# Mutations in a minibinder against the phosphatase KdsC

The starting design is a 66-residue minibinder that sets two helices and several loop residues against 3-deoxy-D-manno-octulosonate 8-phosphate phosphatase KdsC from Negativicoccus succinicivorans. All structures and binding changes are computed from modelled interfaces rather than measured.

Target sequence: MADIKKLKLLVFDVDGTLTPATIEIGNDGELAKSFSVRDGLAMALAPYAGLKIALLTGRSSKITQHRGEELKVAFCRQGVQNKVAELSQIIAEEGWSWEEIGYMGDDLNDLGVLARVGFAAAPADAALEVQDCADWIASRNGGDGAAREWIEMVLKAQGRWDELVQFYKNQSSEESV

Starting design: RAVSAVLLDREGRIRRYSPNMPRAEAAEFVRLVEERQEGWYQAGLATDAQRQRVVSRYRARLAEVQ

In silico complex, binder last:
Amino acid sequence: MADIKKLKLLVFDVDGTLTPATIEIGNDGELAKSFSVRDGLAMALAPYAGLKIALLTGRSSKITQHRGEELKVAFCRQGVQNKVAELSQIIAEEGWSWEEIGYMGDDLNDLGVLARVGFAAAPADAALEVQDCADWIASRNGGDGAAREWIEMVLKAQGRWDELVQFYKNQSSEESV
Amino acid sequence: RAVSAVLLDREGRIRRYSPNMPRAEAAEFVRLVEERQEGWYQAGLATDAQRQRVVSRYRARLAEVQ
Repeated sequence: MADIKKLKLLVFDVDGTLTPATIEIGNDGELAKSFSVRDGLAMALAPYAGLKIALLTGRSSKITQHRGEELKVAFCRQGVQNKVAELSQIIAEEGWSWEEIGYMGDDLNDLGVLARVGFAAAPADAALEVQDCADWIASRNGGDGAAREWIEMVLKAQGRWDELVQFYKNQSSEESV
Repeated sequence: RAVSAVLLDREGRIRRYSPNMPRAEAAEFVRLVEERQEGWYQAGLATDAQRQRVVSRYRARLAEVQ
């Protein structure tokens, strides 16, 4: 539990982690991405509990940019050729250490980061090589609540999840409209 | 094989897996993994299926170090 309490940033791959491991492509490029609303709520709430969120992806997508803005993530890094180098830059700029970083990824291009972070997580349908190095494997698939499951697990371990639940329970009782 | 494993021992010291680790060190690392997974299970942070999925992989790697 002490290792989880050190986490300050949770970093997510996008395709196959926040979406199913499929991409909708038409003649003019990417058509759509399907995101989980359950993941979205957890990602939007985590900063209020002191846990920052980042997106880190090799692809460049206006859809990803829009999703990152909608959720107000702390970092949205796209077109990334070297995920280790990019995340190292964020860590140095923020004065963090690798032990304070969690990463959820699903495929081989995530292995370099997964080998370095303080917490390596994977969705249930991640590549076998990713599952082999994960500290924790979600029961849900990418794009189907895996990110929510992990954020919830981290916040519970930090003693912060019940605070968010109570906020919503009390909001209902305090509502005048 | 590089393996993501930032573990805290009972003294709070950071432990990292090394693919060329001597067997005794690899066995201690797997014990720390097992202890962490058990603690998560008891705290309701992992299901038994999730715990066994991780533990079985580390135990298999330890058997290969022979």

The interface centres on the target loop from Ala134 to Ile137. In the binder's first helix, Arg36 forms salt bridges with target Asp3 and Asp135, Gln37 hydrogen-bonds to the Asp135 backbone, and Trp40 lies against a hydrophobic patch that includes Phe119, Trp136 and Met153. Binder Leu45, in the following loop, makes a backbone hydrogen bond to Trp136. From the second helix, Gln50, Arg53, Val54, Arg57 and Arg61 cover target Gln131, Asp132, Ile137 and Glu149.

Each round mutates the parent sequence, meaning the best design so far, and mutations carry forward only when the variant ranks better.

## Round 1: V6T/R36N/A46V

V6T/R36N/A46V gives a large predicted loss, and the variant cannot be placed reliably. In the parent, binder Val6 rests on target Gly118, Ala46 grazes Trp136, and Arg36 pairs with two aspartates. Lost charge pairing or crowding near Trp136 could be responsible, but the mutations are not separated.

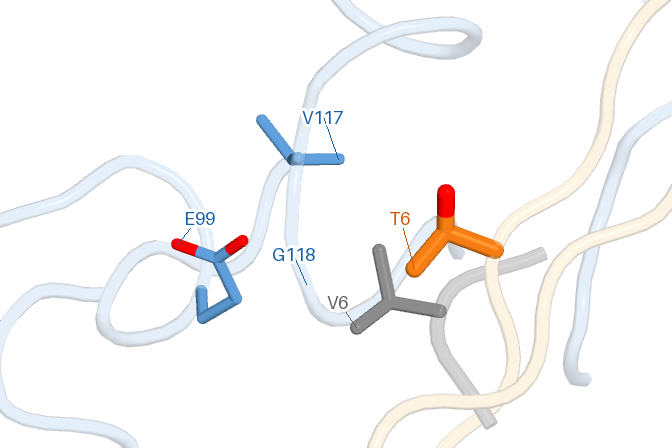
V6T laid onto the earlier pose, with the old side chain gray, the new one orange, and target Glu99, Val117 and Gly118 blue. Throughout, dashed lines are the polar contacts of just the one model drawn; the description keeps to bonds found in a majority of the models.

## Round 2: R53I

R53I ranks about level with the parent sequence. Binder Arg53 hydrogen-bonds to target Gln131 and the Ala124 backbone and lies against Ile137, whereas isoleucine only brushes Ile137. Those hydrogen bonds appear to add little net benefit.

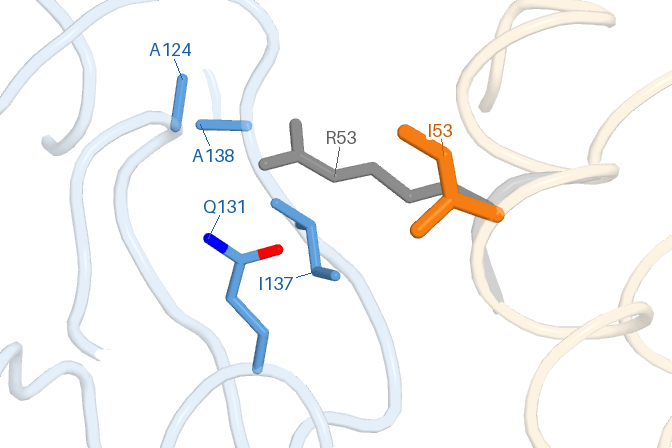
R53I with target Ala124, Gln131, Ile137 and Ala138.

## Round 3: Q50M/R53V

Q50M/R53V ranks far worse, with no dependable binding geometry. Methionine cannot reproduce the hydrogen bonds from binder Gln50 to target Glu149 and the Ile137 backbone. Since Arg53 is replaceable in round 2, Q50M is the likelier cause, although the short valine may contribute.

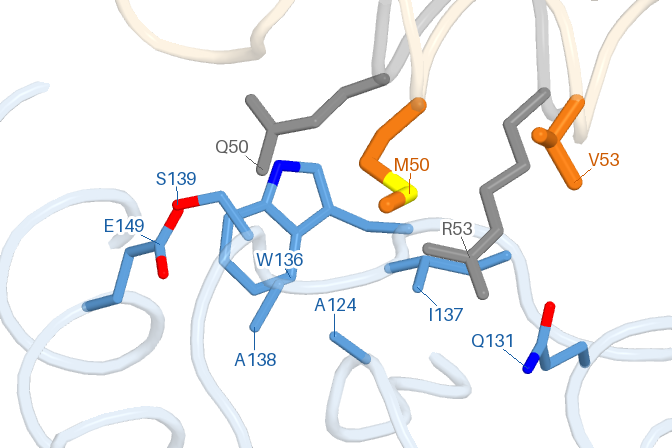
Q50M/R53V with target residues including Gln131, Trp136, Ile137 and Glu149.

## Round 4: Q37E

A large predicted loss follows Q37E, and the binder's placement becomes uncertain. Binder Gln37 hydrogen-bonds to the backbone of target Asp135. Glutamate has a similar shape but lacks the amide donor and brings negative charge toward an aspartate, which probably explains the result.

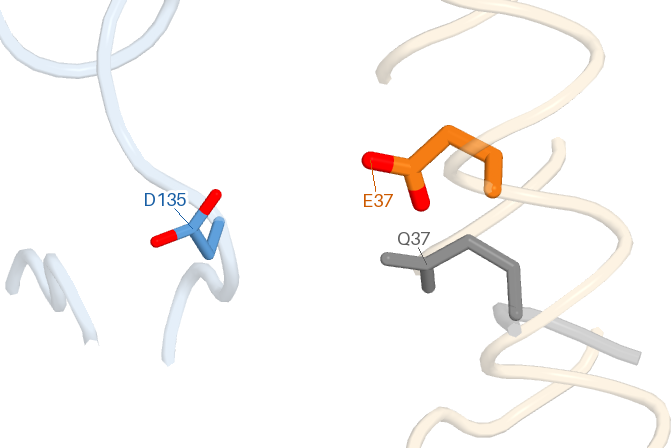
Q37E beside target Asp135.

## Round 5: R53L

R53L ranks better and enters the parent sequence. Leucine gives up the arginine's hydrogen bonds but sits against target Ile137 more fully than isoleucine does, suggesting that shape matters as well as hydrophobicity. The binder also shifts, and its Leu8 and Arg36 lose contact with target Asp3, so the effect may not be purely local.

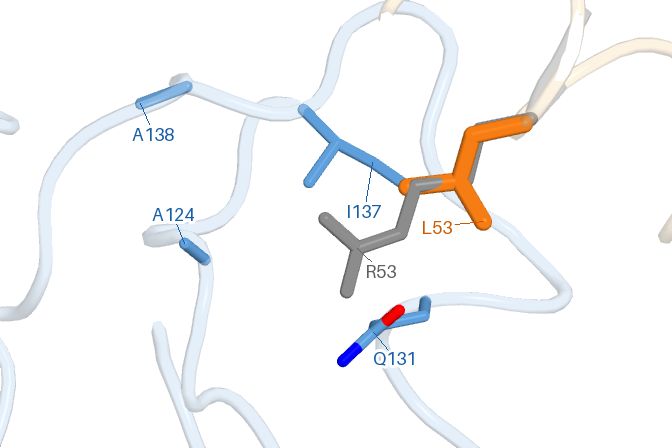
R53L with target Ala124, Gln131, Ile137 and Ala138.

## Round 6: R36E/Q37E/V54I

R36E/Q37E/V54I produces a large predicted loss and no reliable complex. Q37E is already damaging alone, and reversing the charge of binder Arg36 probably turns its attraction to target Asp135 into repulsion. Any effect of enlarging binder Val54 against Ile137 is hidden.

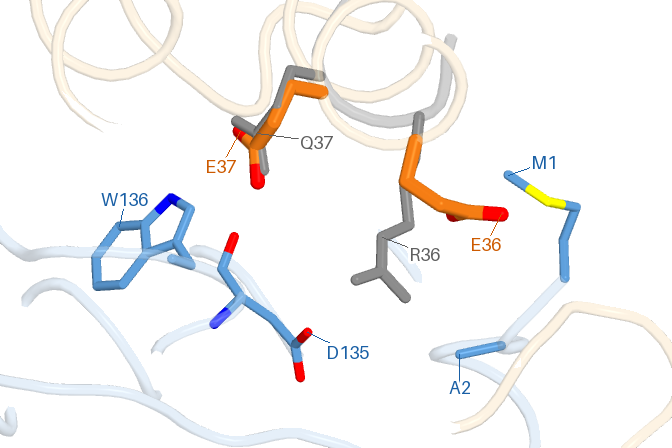
R36E/Q37E laid onto the earlier pose, near target Met1, Ala2, Asp135 and Trp136.

## Round 7: R61I

With R61I, the design ranks far worse. Both side chains make only marginal contact with target Asp132, so direct contacts explain little. The binder moves, however, and its Tyr58 loses a hydrogen bond to the Asp132 backbone, pointing to an indirect cost.

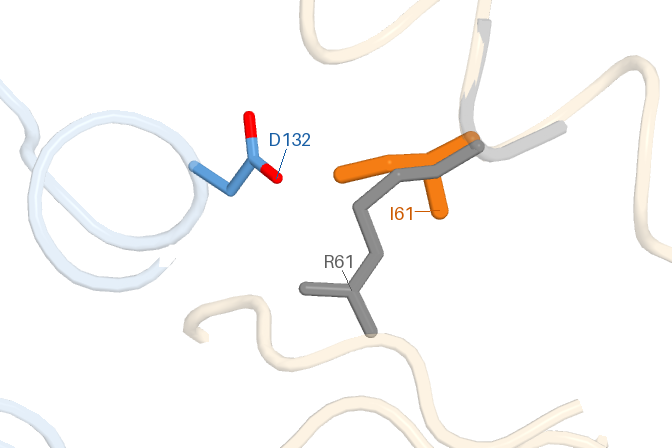
R61I beside target Asp132.

## Round 8: L45T/Q50R

L45T/Q50R ranks far worse, leaving the binding mode unresolved. Binder Leu45 lies against target Met153, Lys156 and Ala157, a surface that the smaller, polar threonine would probably cover poorly. Arginine may be too long to preserve the hydrogen bonds of binder Gln50 to Ile137 and Glu149, despite its complementary charge. Either mutation could account for the result.

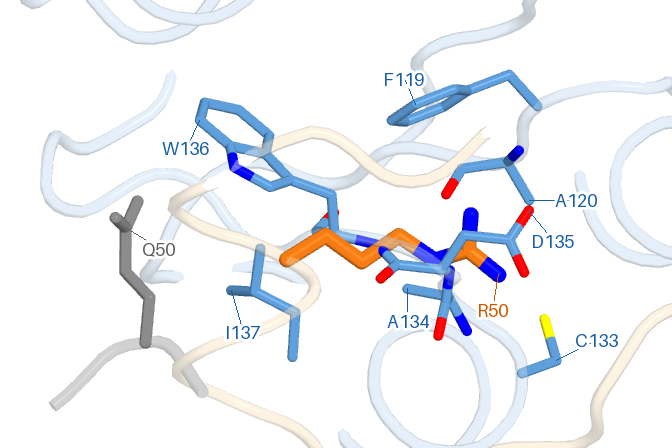
Q50R laid onto the earlier pose, with target Phe119, Ala120 and Cys133 through Ile137.

## Round 9: Y17F/R36M

Y17F/R36M brings a predicted gain, and both mutations carry forward. Binder residue 17 has no persistent target contact before or after. Met36 exchanges the arginine's salt bridge to target Asp135 for nonpolar contact with Met1, while binder Ser4 and Ala5 gain contacts with Asp3 and Met1, respectively. A closer fit to the target's N-terminus may help, but neither mutation is tested alone.

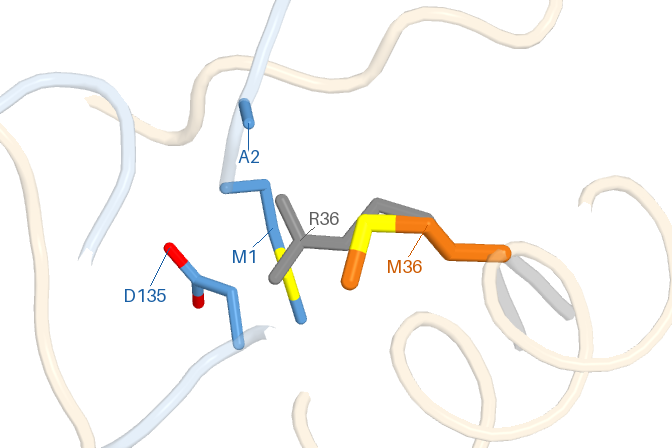
R36M with target Met1, Ala2 and Asp135.

## Round 10: I14L/R61Q

The result of I14L/R61Q is a large predicted loss, without a trustworthy placement. In the parent, binder Ile14 rests against target Trp98 and Glu99, and Arg61 hydrogen-bonds to the Asp132 backbone. This round alone cannot show which site is sensitive.

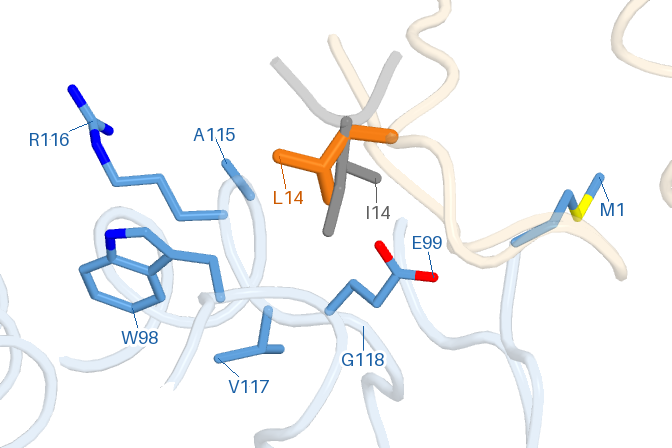
I14L laid onto the earlier pose, with target residues including Trp98, Glu99 and Val117.

## Round 11: R61Q

R61Q leaves the ranking essentially unchanged and is not kept. Glutamine preserves both the contact with target Asp132 and the hydrogen bond to its backbone, although binder Ala5 loses touch with Met1. Position 61 thus seems to need a polar donor more than a charge. This also implicates I14L in round 10, perhaps because leucine's different branching fits poorly against target Trp98.

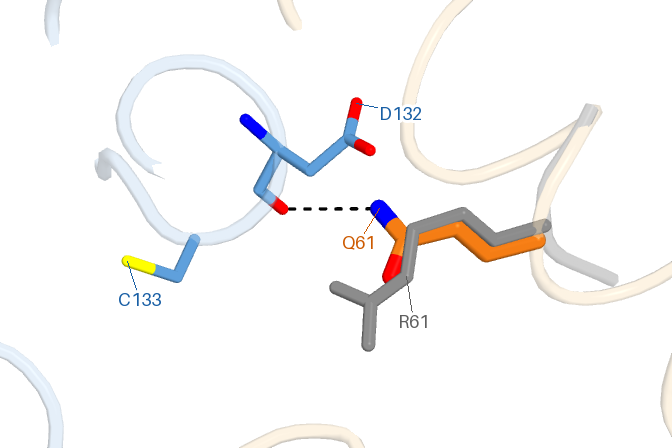
R61Q with target Asp132 and Cys133.

## Round 12: G39E

G39E ranks far worse. Neither residue at this first-helix position contacts the target consistently, so the cause is unclear. The binder shifts, separating its Ser4, Ala5 and Tyr58 from target Asp3, Met1 and Cys133, respectively. Added bulk or negative charge may act indirectly.

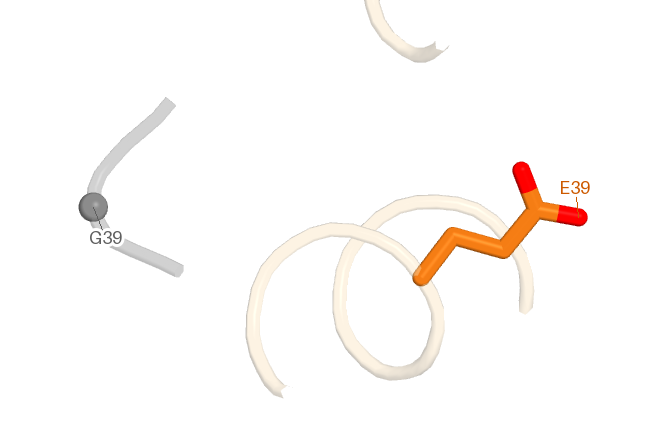
G39E with the old binder laid onto the new pose and no target residue close enough to draw.

## Round 13: A46I

A46I causes a large predicted loss, and no credible pose emerges. Binder Ala46 sits in the loop between the interface helices, just reaching target Trp136. A larger, branched side chain may crowd that residue or distort the loop, which would also fit the valine-containing variant in round 1.

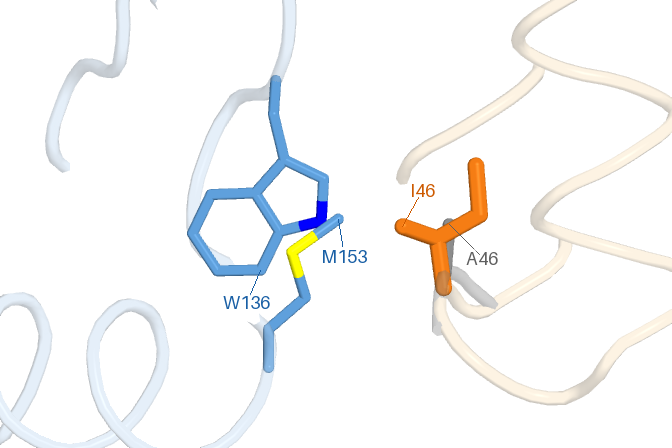
A46I laid onto the earlier pose, near target Trp136 and Met153.

## Round 14: S18Q

S18Q makes no appreciable difference to the ranking, so the parent sequence stands. Neither side chain at this binder loop position steadily engages the target. The contact between binder Ala5 and target Met1 disappears, as in round 11, and appears dispensable.

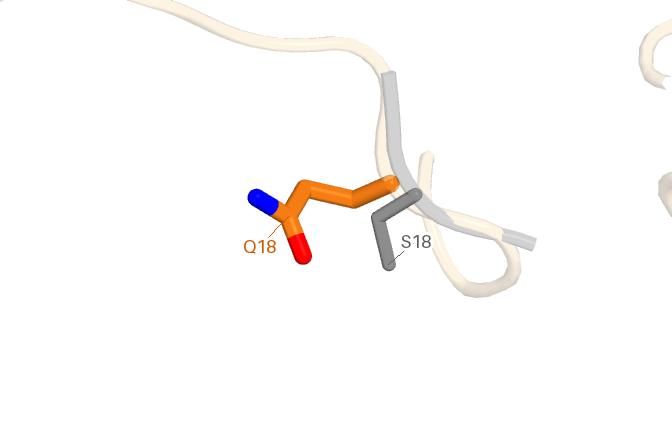
S18Q, with no target residue close enough to draw.

## Round 15: I14L/A46I/R61Q

I14L/A46I/R61Q ranks far worse and cannot be positioned with confidence. It combines the mutations of rounds 10 and 13, so poor fit near target Trp98 and Trp136 is again plausible.

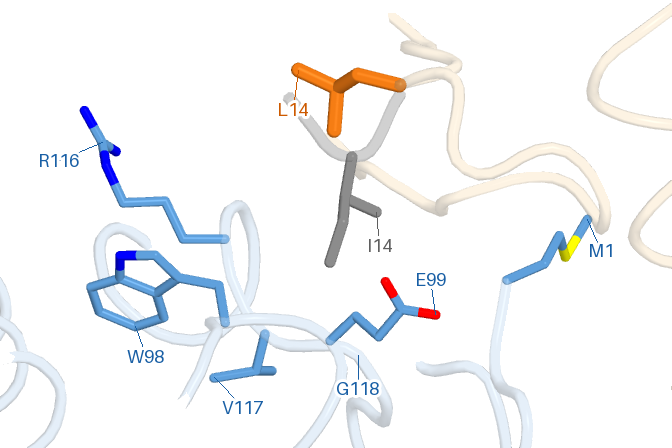
I14L laid onto the earlier pose, with target residues including Trp98, Glu99 and Gly118.

## Round 16: P22T/F29Y/R61Q

P22T/F29Y/R61Q yields a predicted gain and becomes the parent sequence. Binder residue 22 has no lasting target contact in either form, residue 29 trades contact with target Met1 for a light touch on Asp135, and Gln61 retains the hydrogen bond to the Asp132 backbone. Because R61Q alone is neutral, the gain probably involves P22T or F29Y, but the contacts do not explain it.

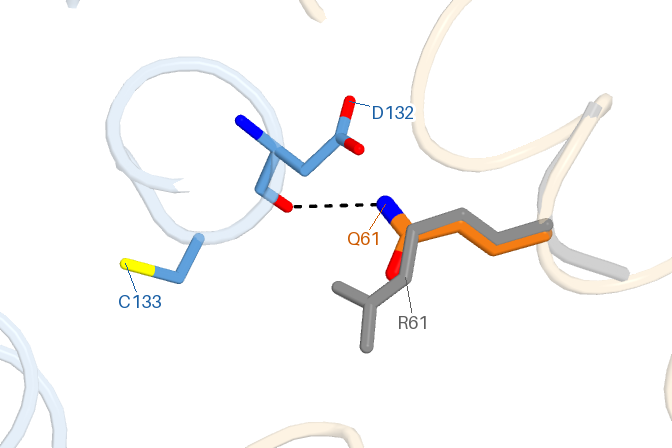
R61Q with target Asp132 and Cys133.

## The final design

The best design comes from round 16, carries Y17F/P22T/F29Y/R36M/R53L/R61Q, and ranks far better than the start, with a confidently predicted interface.

Final sequence: RAVSAVLLDREGRIRRFSPNMTRAEAAEYVRLVEEMQEGWYQAGLATDAQRQLVVSRYRAQLAEVQ

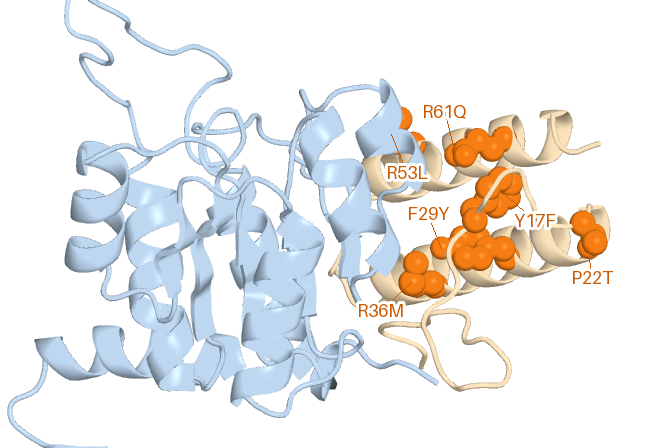
The final complex, with the target pale blue, the binder pale orange, and side chains that differ from the start as orange spheres.

## What the target wants from a binder

The predictions favor polar side chains that hydrogen-bond to the target backbone from Asp132 to Ile137. Binder Gln37 meets Asp135, Gln50 meets Ile137 and also Glu149, Tyr58 reaches Cys133 and Ala134, and glutamine or arginine at position 61 serves Asp132. Binder Arg16 and Arg57, neither of them mutated, add salt bridges to Asp135 and Asp132, respectively.

Around these bonds, the predictions favor well-fitted nonpolar residues: binder Trp40 and Leu45 on the patch around target Trp136 and Met153, Leu53 and Val54 on Ile137, and Ile14 on Trp98. Position 36 accepts methionine, which lies against Asp135 in the final model.

The predictions disfavor glutamate at binder positions 37 and 39, isoleucine at 46 and 61, and probably leucine at 14 or the replacement of Gln50. Even leucine and isoleucine are not interchangeable on this modelled surface.